# Mutating a nanobody against a mannose-6-phosphate isomerase domain

A methionine, with its flexible, oily side chain, sits in a loop among the largely polar residues of this site. The target is a bacterial protein containing a mannose-6-phosphate isomerase type II C-terminal domain, and the binder is a nanobody. All structures and binding changes here are computed, not measured.

Target: MIVNPNSRLSWQFHNRRKEIWRVYKNSVGIIRSMDNNQNEMEILNEGDIIKFQTEERHRLVGLSDIGVVAEIWIHTDFNNPSDEQDIVRLQDDYSRN

Starting nanobody: QVQLQESGGGLVQPGGSLRLSCAASGLTSSNYGMSWYRQAPGKERELVATTYSSSPRPQYADSVKGRFTISRDNAKNTVSLQMNSLKPEDTAVYYCNLLVVRGVRTENYWGQGTQVTVSS

Folding the sequences together gives this model.
């Protein structure tokens, strides 16, 4: 995942996967919650690792420079692995910034 | 109203040292990051060093590790960049950046830049 300065990705969650994120380049912001309310942004630095549970809402936020985050999916329903249809988007900026 | 004042640039010989300073006024948040960037003529702007209030371990570009040190003086809301063992390739305009976290959003502020020239 790549996030540009002053941009943010969708506020979303998944029902059939967990995610592990590692900040690969520069720093990024994250917003997370087990409910639909967005909590105060946390800053992650290069090399930091964070894990999101199923149904955990999350959003990647760009800071002063391009942020690069590696992600790994951990499927939780072995008979129905997570895919692009397992994205529940709660808010999307349609970012052009 | 956040404003940034940069200082400390100038002309120095190879192997010399300079100390850049950036003072922030009007900063009311405790959740912020301060960074130094540089841009040489005809090149893209690059990150040099950064520190965040929430995670104070500094980060450095590989090209400056061991030579440059970023530090923060919370009492004066000032970040400094100590530049040692300067090389001609360090010649650039150096910019201070302040990133402020305000809930779910960020605000970025940029200084006007200070010239650093490393030349015999």
């Amino acid at each position: 995942m790549i996030v540009n300065p002053n941009s943010r990705l969708s506020w979303q969650f998944h029902n059939r996967r967990k995610e592990i994120w590692r900040v690969y380049k520069n720093s990024v912001g994250i917003i997370r919650s087990m409910d639909n309310n967005q909590n105060e942004m946390e800053i992650l630095n290069e090399g930091d690792i964070i894990k999101f549970q199923t149904e955990e809402r999350h959003r990647l936020v760009g800071l002063s420079d391009i942020g690069v985050v590696a992600e790994i999916w951990i499927h939780t329903d072995f008979n129905n692995p997570s895919d692009e249809q397992d994205i529940v988007r709660l808010q999307d900026d349609y970012s052009r910034n | 109203q956040v404003q940034l004042q940069e200082s400390g640039g100038g002309l120095v010989q190879p192997g010399g040292s300079l100390r850049l300073s950036c003072a922030a006024s009007g900063l009311t948040s405790s959740n912020y990051g301060m960074s130094w960037y540089r841009q040489a003529p005809g090149k893209e702007r690059e990150l040099v060093a950064t520190t965040y209030s929430s995670s104070p371990r500094p980060q450095y570009a590989d090209s400056v590790k061991g030579r440059f040190t970023i530090s923060r003086d919370n009492a004066k809301n000032t970040v400094s960049l100590q530049m040692n063992s300067l090389k001609p390739e360090d010649t650039a305009v150096y910019y201070c950046n302040l990133l402020v976290v305000r809930g779910v959003r960020t605000e970025n502020y940029w200084g006007q830049g200070t010239q650093v020239t490393v030349s015999s």

Numbering runs sequentially along each chain, without an antibody scheme. Mutations are always in the nanobody, and each design is compared with the parent sequence, the best so far.

## Design 1

With asparagine in place of Ser54 and leucine in place of Gly103, is affinity lost or gained?

Result: Predicted affinity falls sharply, and no reliable pose emerges. In the parent, Ser54 grazes target Ile43, and Gly103 forms a backbone-to-backbone hydrogen bond with target Met41. Either larger side chain might disturb this fit.

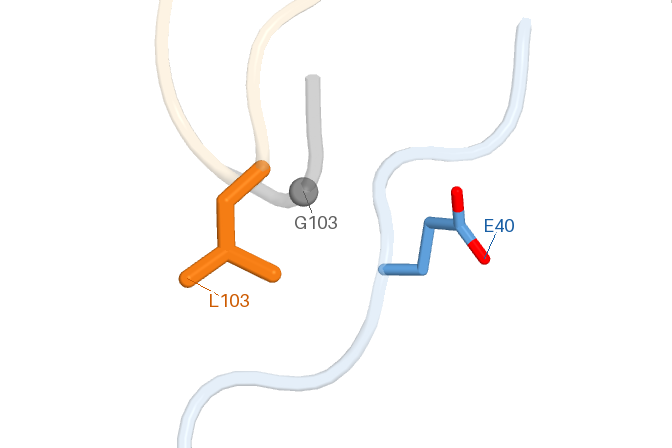
Leucine in place of Gly103 near target Glu40, with the old residue gray, the new orange and the target blue. Dashes in these pictures mark polar contacts in a single prediction; some don't hold up in repeat predictions, and the text doesn't count them.

## Design 2

Do lysine in place of Tyr52, alanine in place of Ser54 and phenylalanine in place of Arg105 favour binding?

Result: They disfavour predicted binding, leaving the pose uncertain. Tyr52 rests against target Ser27, Ile43 and Leu63, a mostly hydrophobic patch that probably suits lysine poorly. Removing the like-charge pairing of Arg105 with target Arg8 does not rescue the combination.

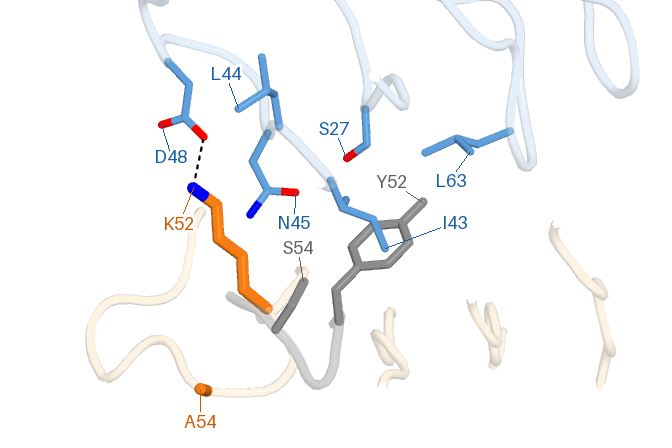
Lysine at 52 and alanine at 54, with target Ser27, Ile43 and Leu63.

## Design 3

How is binding affected by isoleucine in place of both Tyr52 and Leu99, plus tyrosine in place of Arg57?

Result: Negatively, in the model, with no dependable pose. Leu99 lies against target Leu63 and Ser64, while Arg57 only brushes target Glu46 and Asp48. Isoleucine is hydrophobic, but its early branching may fit differently.

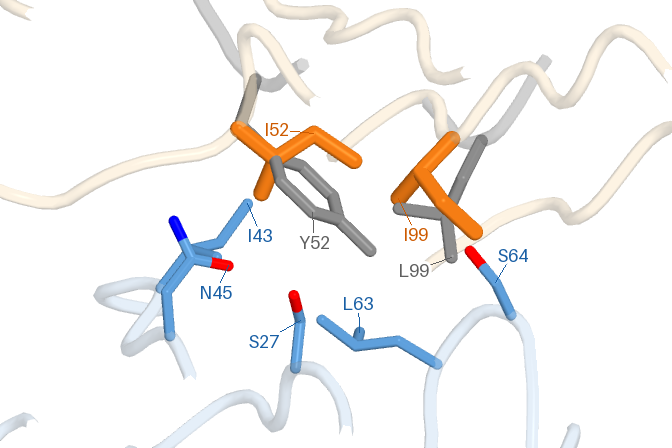
Isoleucines at 52 and 99, with target Ile43, Leu63 and Ser64.

## Design 4

Does affinity rise or fall with glutamate in place of Arg57, phenylalanine in place of Leu99 and lysine in place of Arg105?

Result: Predicted affinity drops steeply, and the pose is unresolved. Glutamate could repel target Glu46 and Asp48, and phenylalanine could crowd target Leu63. Lysine keeps the positive charge near target Arg8.

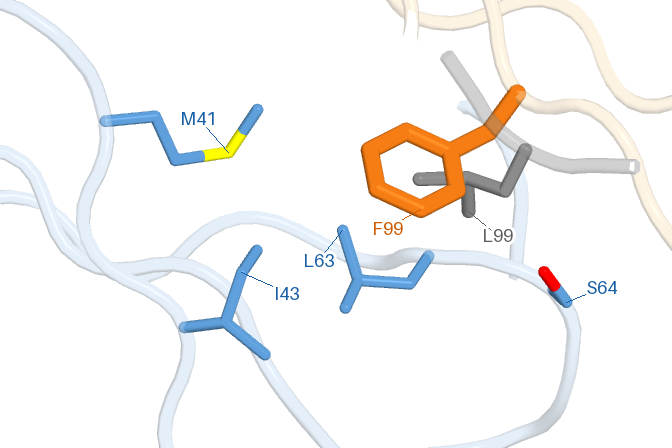
Phenylalanine in place of Leu99, with target Leu63 and Ser64.

## Design 5

Do serine in place of Tyr52 and alanine in place of Leu99 favour or disfavour binding?

Result: They strongly disfavour modelled binding, and no convincing pose appears. Both shrink side chains that cover target Leu63, presumably giving up hydrophobic packing.

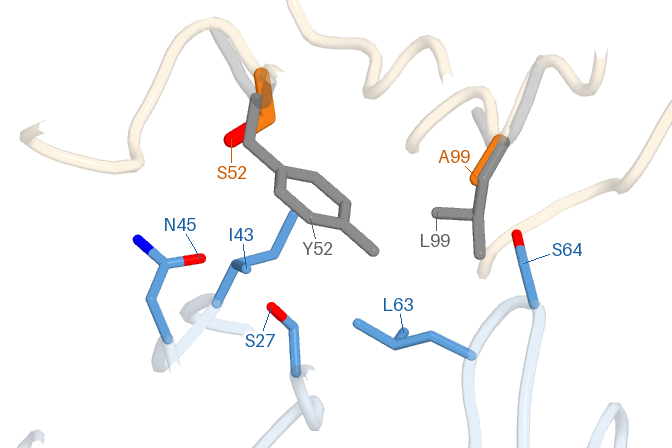
Serine at 52 and alanine at 99 on the parent's pose, with target Ile43 and Leu63.

## Design 6

What do tyrosine in place of Ser54 and serine in place of Gly103 do to binding?

Result: They weaken it in the prediction, without a trustworthy pose. Ser54 scarcely reaches the target and Gly103 bonds through its backbone, so the contacts do not explain the loss.

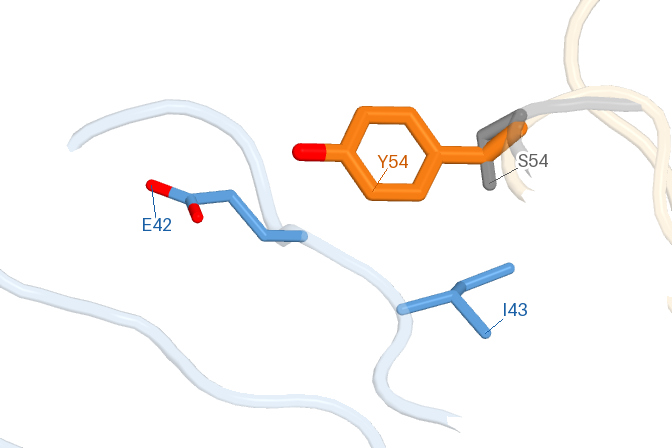
Tyrosine in place of Ser54 on the parent's pose, with target Glu42 and Ile43.

## Design 7

Is affinity gained or lost with proline in place of Val104 and valine in place of Thr106?

Result: Neither; predicted affinity is about the same, and the parent stays. These similarly sized replacements keep the old contacts, Pro104 with target Ile31 and Gln38, and Val106 with target Met41.

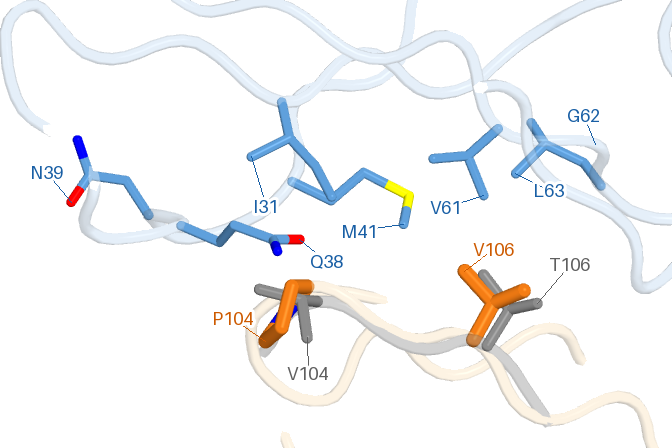
Proline at 104 and valine at 106, with target Ile31, Gln38 and Met41.

## Design 8

Does tyrosine in place of Leu99, along with proline in place of Val104 and valine in place of Thr106, favour binding?

Result: Predicted binding is heavily disfavoured, with no reliable pose. Only Tyr99 separates this from design 7, so it accounts for the drop. Its ring probably fits poorly where leucine meets target Leu63 and Ser64.

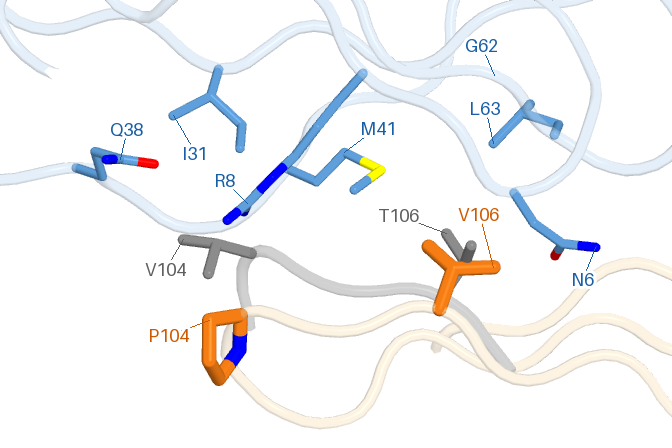
Proline at 104 and valine at 106 on the parent's pose, with target Ile31, Gln38 and Met41.

## Design 9

How does binding respond to histidine in place of Gln59, arginine in place of Gly103 and leucine in place of Asn108?

Result: Negatively, by prediction, and the pose is unclear. Gln59 hydrogen-bonds to target Ser27, and Asn108 to target Ser64. Histidine may miss the first bond, and leucine's side chain cannot make the second.

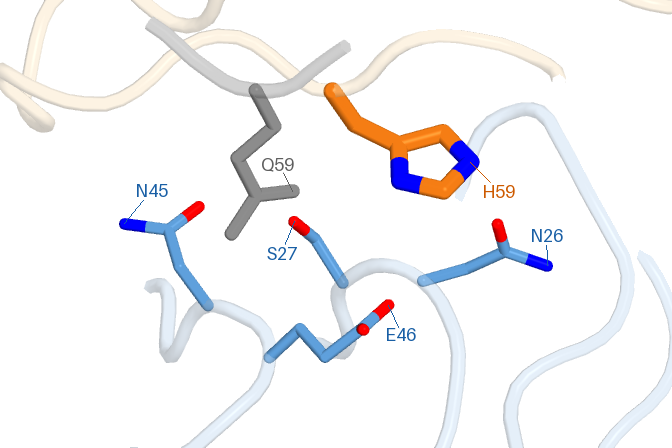
Histidine in place of Gln59, with target Ser27, Asn45 and Glu46.

## Design 10

With serine in place of Asn97 and isoleucine in place of Thr106, does the nanobody lose or gain affinity?

Result: It gains predicted affinity and becomes the parent sequence. Ile106 keeps the contact with target Met41 and also reaches target Leu63, which Tyr52 no longer touches. Ser97 gives up asparagine's hydrogen bond to target Ser64, while the nanobody's Tyr37 gains one to target Asp65. Added hydrophobic packing plausibly helps, though neither mutation is tested alone.

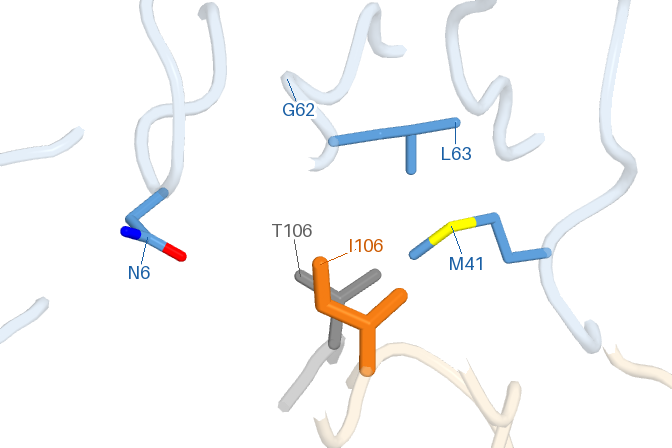
Isoleucine in place of Thr106, with target Met41 and Leu63.

## Design 11

Do methionine in place of Tyr52 and valine in place of Ile106 help or hinder binding?

Result: They hinder predicted binding. Val106 still touches target Met41 and Leu63, but Met52 holds only target Ile43. Both Tyr52 and the hydrogen bond from Gln59 had engaged target Ser27, and both contacts vanish, making the missing ring the likelier cause.

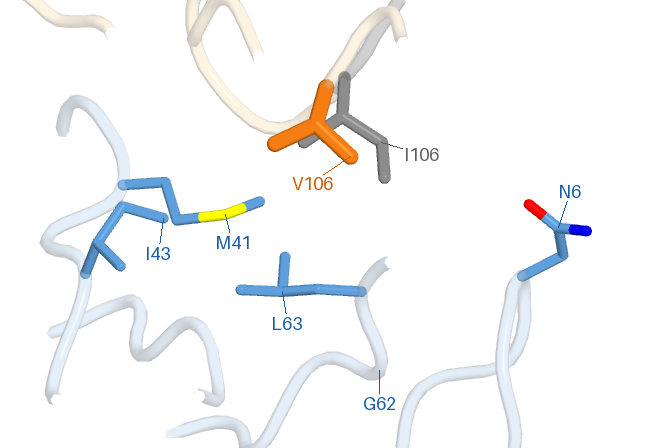
Valine in place of Ile106, with target Met41 and Leu63.

## Design 12

How is binding affected by asparagine in place of Ser55, glutamine in place of Gly103 and glutamate in place of Asn108?

Result: Positively, in the model, and this becomes the parent sequence. Ser55 bonded only to target Asn45, whereas Asn55, whose amide both donates and accepts hydrogen bonds, also engages target Asp48 and the backbone of Ile43. Gln103 keeps the backbone bond to target Met41 and adds a hydrogen bond to target Glu40. Glu108 retains the bond to target Ser64 and packs against it.

Elsewhere, Tyr52 regains target Leu63, Gln59 bonds to the backbone of target Glu46, Ile106 reaches target Asn6, and Val101 leaves target Ile43. The richer polar network probably helps, but no single mutation can be credited.

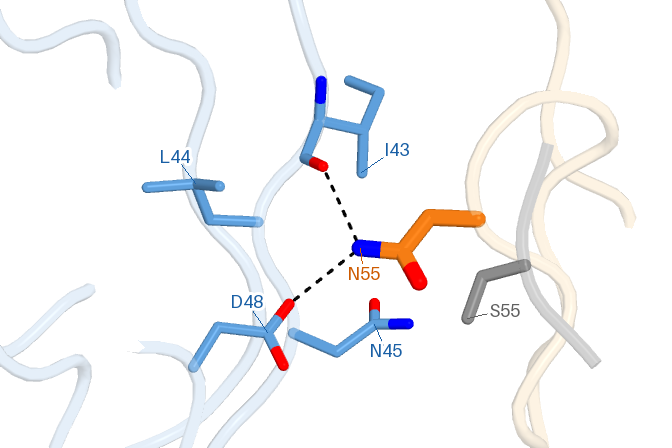
Asparagine in place of Ser55, with target Ile43, Asn45 and Asp48.

## Design 13

Is affinity lost or gained with isoleucine in place of Tyr52, glutamine in place of Asn55 and lysine in place of Arg57?

Result: Much predicted affinity is lost, along with any dependable pose. In this parent, Arg57 forms a salt bridge with target Asp48 and hydrogen-bonds to target Asn45 and Glu46. Lysine and glutamine keep the old chemistry but alter its geometry, and the ring at 52 disappears too.

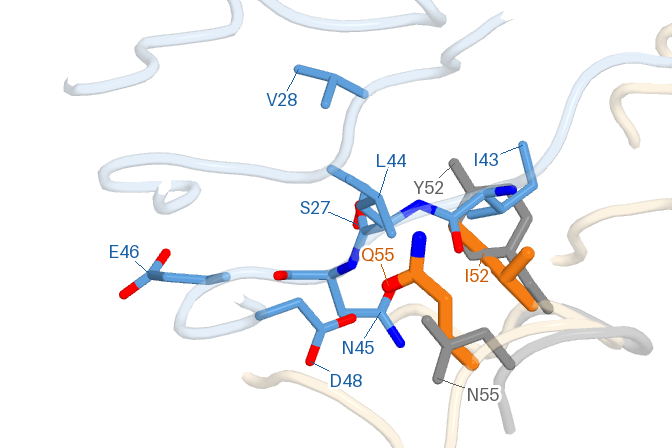
Glutamine at 55 and isoleucine at 52 on the parent's pose, with target Ile43, Asn45 and Asp48.

## Design 14

Do glutamine in place of Asn55 and glutamate in place of Val104 favour or disfavour binding?

Result: They greatly disfavour computed binding, leaving no settled pose. Glutamine may be too long for the bonds Asn55 makes, and glutamate puts a charge where valine meets target Ile31.

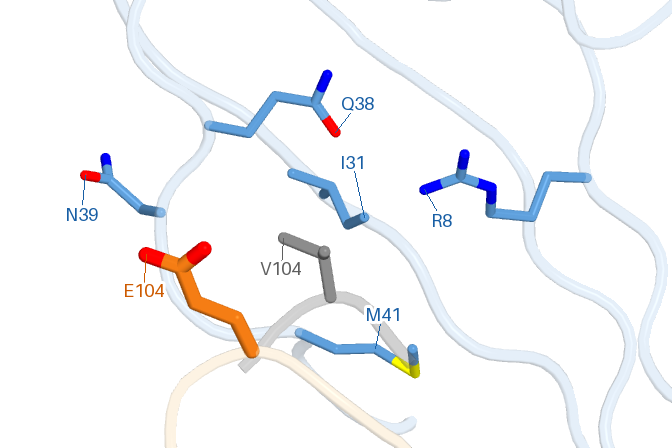
Glutamate in place of Val104 on the parent's pose, with target Ile31 and Gln38.

## Design 15

What happens to binding with phenylalanine in place of Tyr52, isoleucine in place of Val104 and leucine in place of Glu108?

Result: Predicted binding hardly changes, and the parent stays. Phe52 and Ile104 keep their predecessors' contacts, suggesting that tyrosine's hydroxyl is dispensable. Leu108 merely skims target Ser64, losing the hydrogen bond, and Val101 leaves target Met41, without evident net cost.

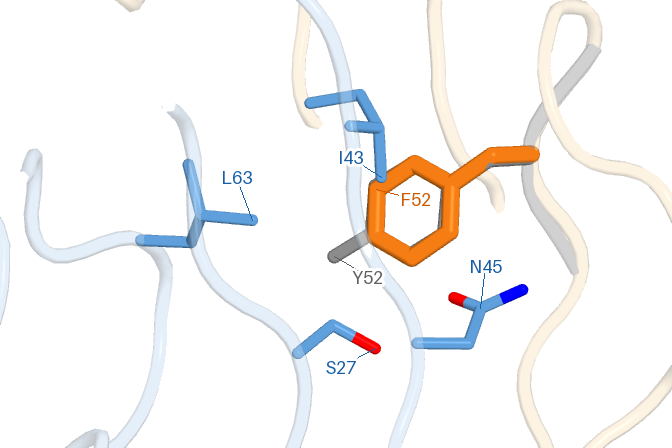
Phenylalanine in place of Tyr52, with target Ser27, Ile43 and Leu63.

## Design 16

Does affinity rise or fall with serine in place of Asn31 and threonine in place of Ile106?

Result: It falls sharply in the prediction, with no credible pose. Asn31 hydrogen-bonds to target Glu40 and the backbone of Met41, which serine may be too short to reach. Threonine also offers less hydrophobic surface to target Met41 and Leu63.

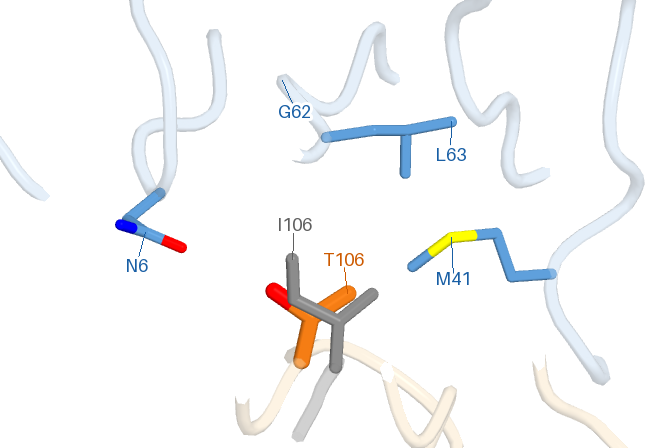
Threonine in place of Ile106, with target Asn6, Met41 and Leu63.

## Design 17

Do leucine in place of Tyr52 and isoleucine in place of Val104 favour binding?

Result: They strongly disfavour predicted binding, and the pose is undetermined. Design 15 tolerates Ile104, so suspicion falls on Leu52, which may not span target Ser27, Ile43 and Leu63 as a flat ring does.

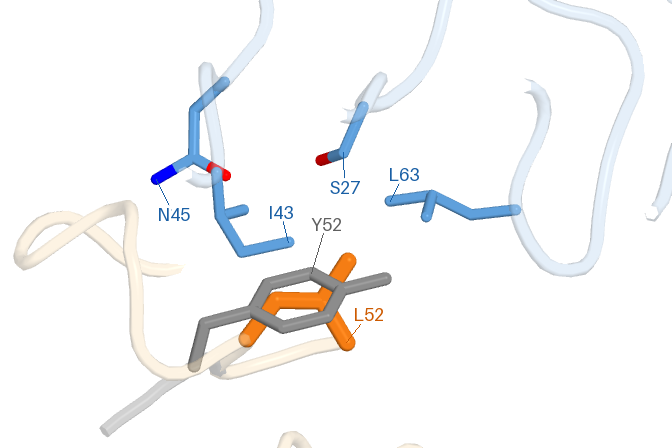
Leucine in place of Tyr52 on the parent's pose, with target Ser27, Ile43 and Leu63.

## What the target wants

Design 12 is the best overall, carrying Asn55, Ser97, Gln103, Ile106 and Glu108. It is predicted to bind far better than the starting nanobody, with moderate confidence in its interface.

Final nanobody: QVQLQESGGGLVQPGGSLRLSCAASGLTSSNYGMSWYRQAPGKERELVATTYSSNPRPQYADSVKGRFTISRDNAKNTVSLQMNSLKPEDTAVYYCSLLVVRQVRIEEYWGQGTQVTVSS

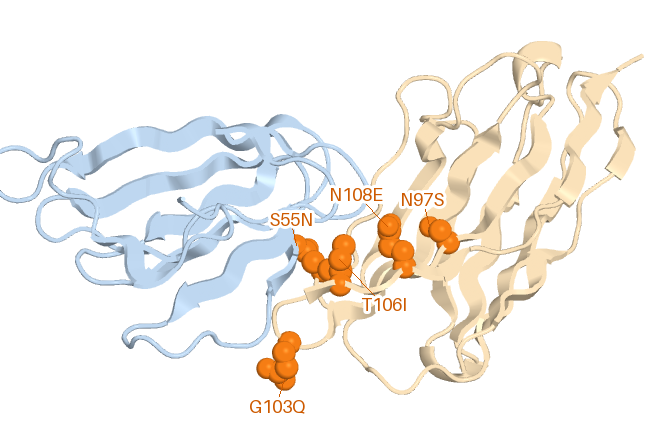
The final complex, target pale blue and nanobody pale orange, with mutated side chains as orange spheres.

The predictions favour hydrophobic cover for target Met41, Ile43 and Leu63, from an aromatic ring at nanobody position 52, leucine at 99 and isoleucine at 106. Position 104 accepts valine, proline or isoleucine against target Ile31.

Around that core, they favour polar partners: the nanobody's Asn55 and Arg57 for target Asn45 and Asp48, its Asn31 and Gln103 for target Glu40 and the Met41 backbone, and its Tyr37 for target Asp65. The bond from position 108 to target Ser64 appears less important.

The clearest things to avoid are tyrosine at 99 and losing the ring at 52. Glutamine at 55, glutamate at 57 or 104, and serine at 31 also look unfavourable, though each appears only alongside other mutations.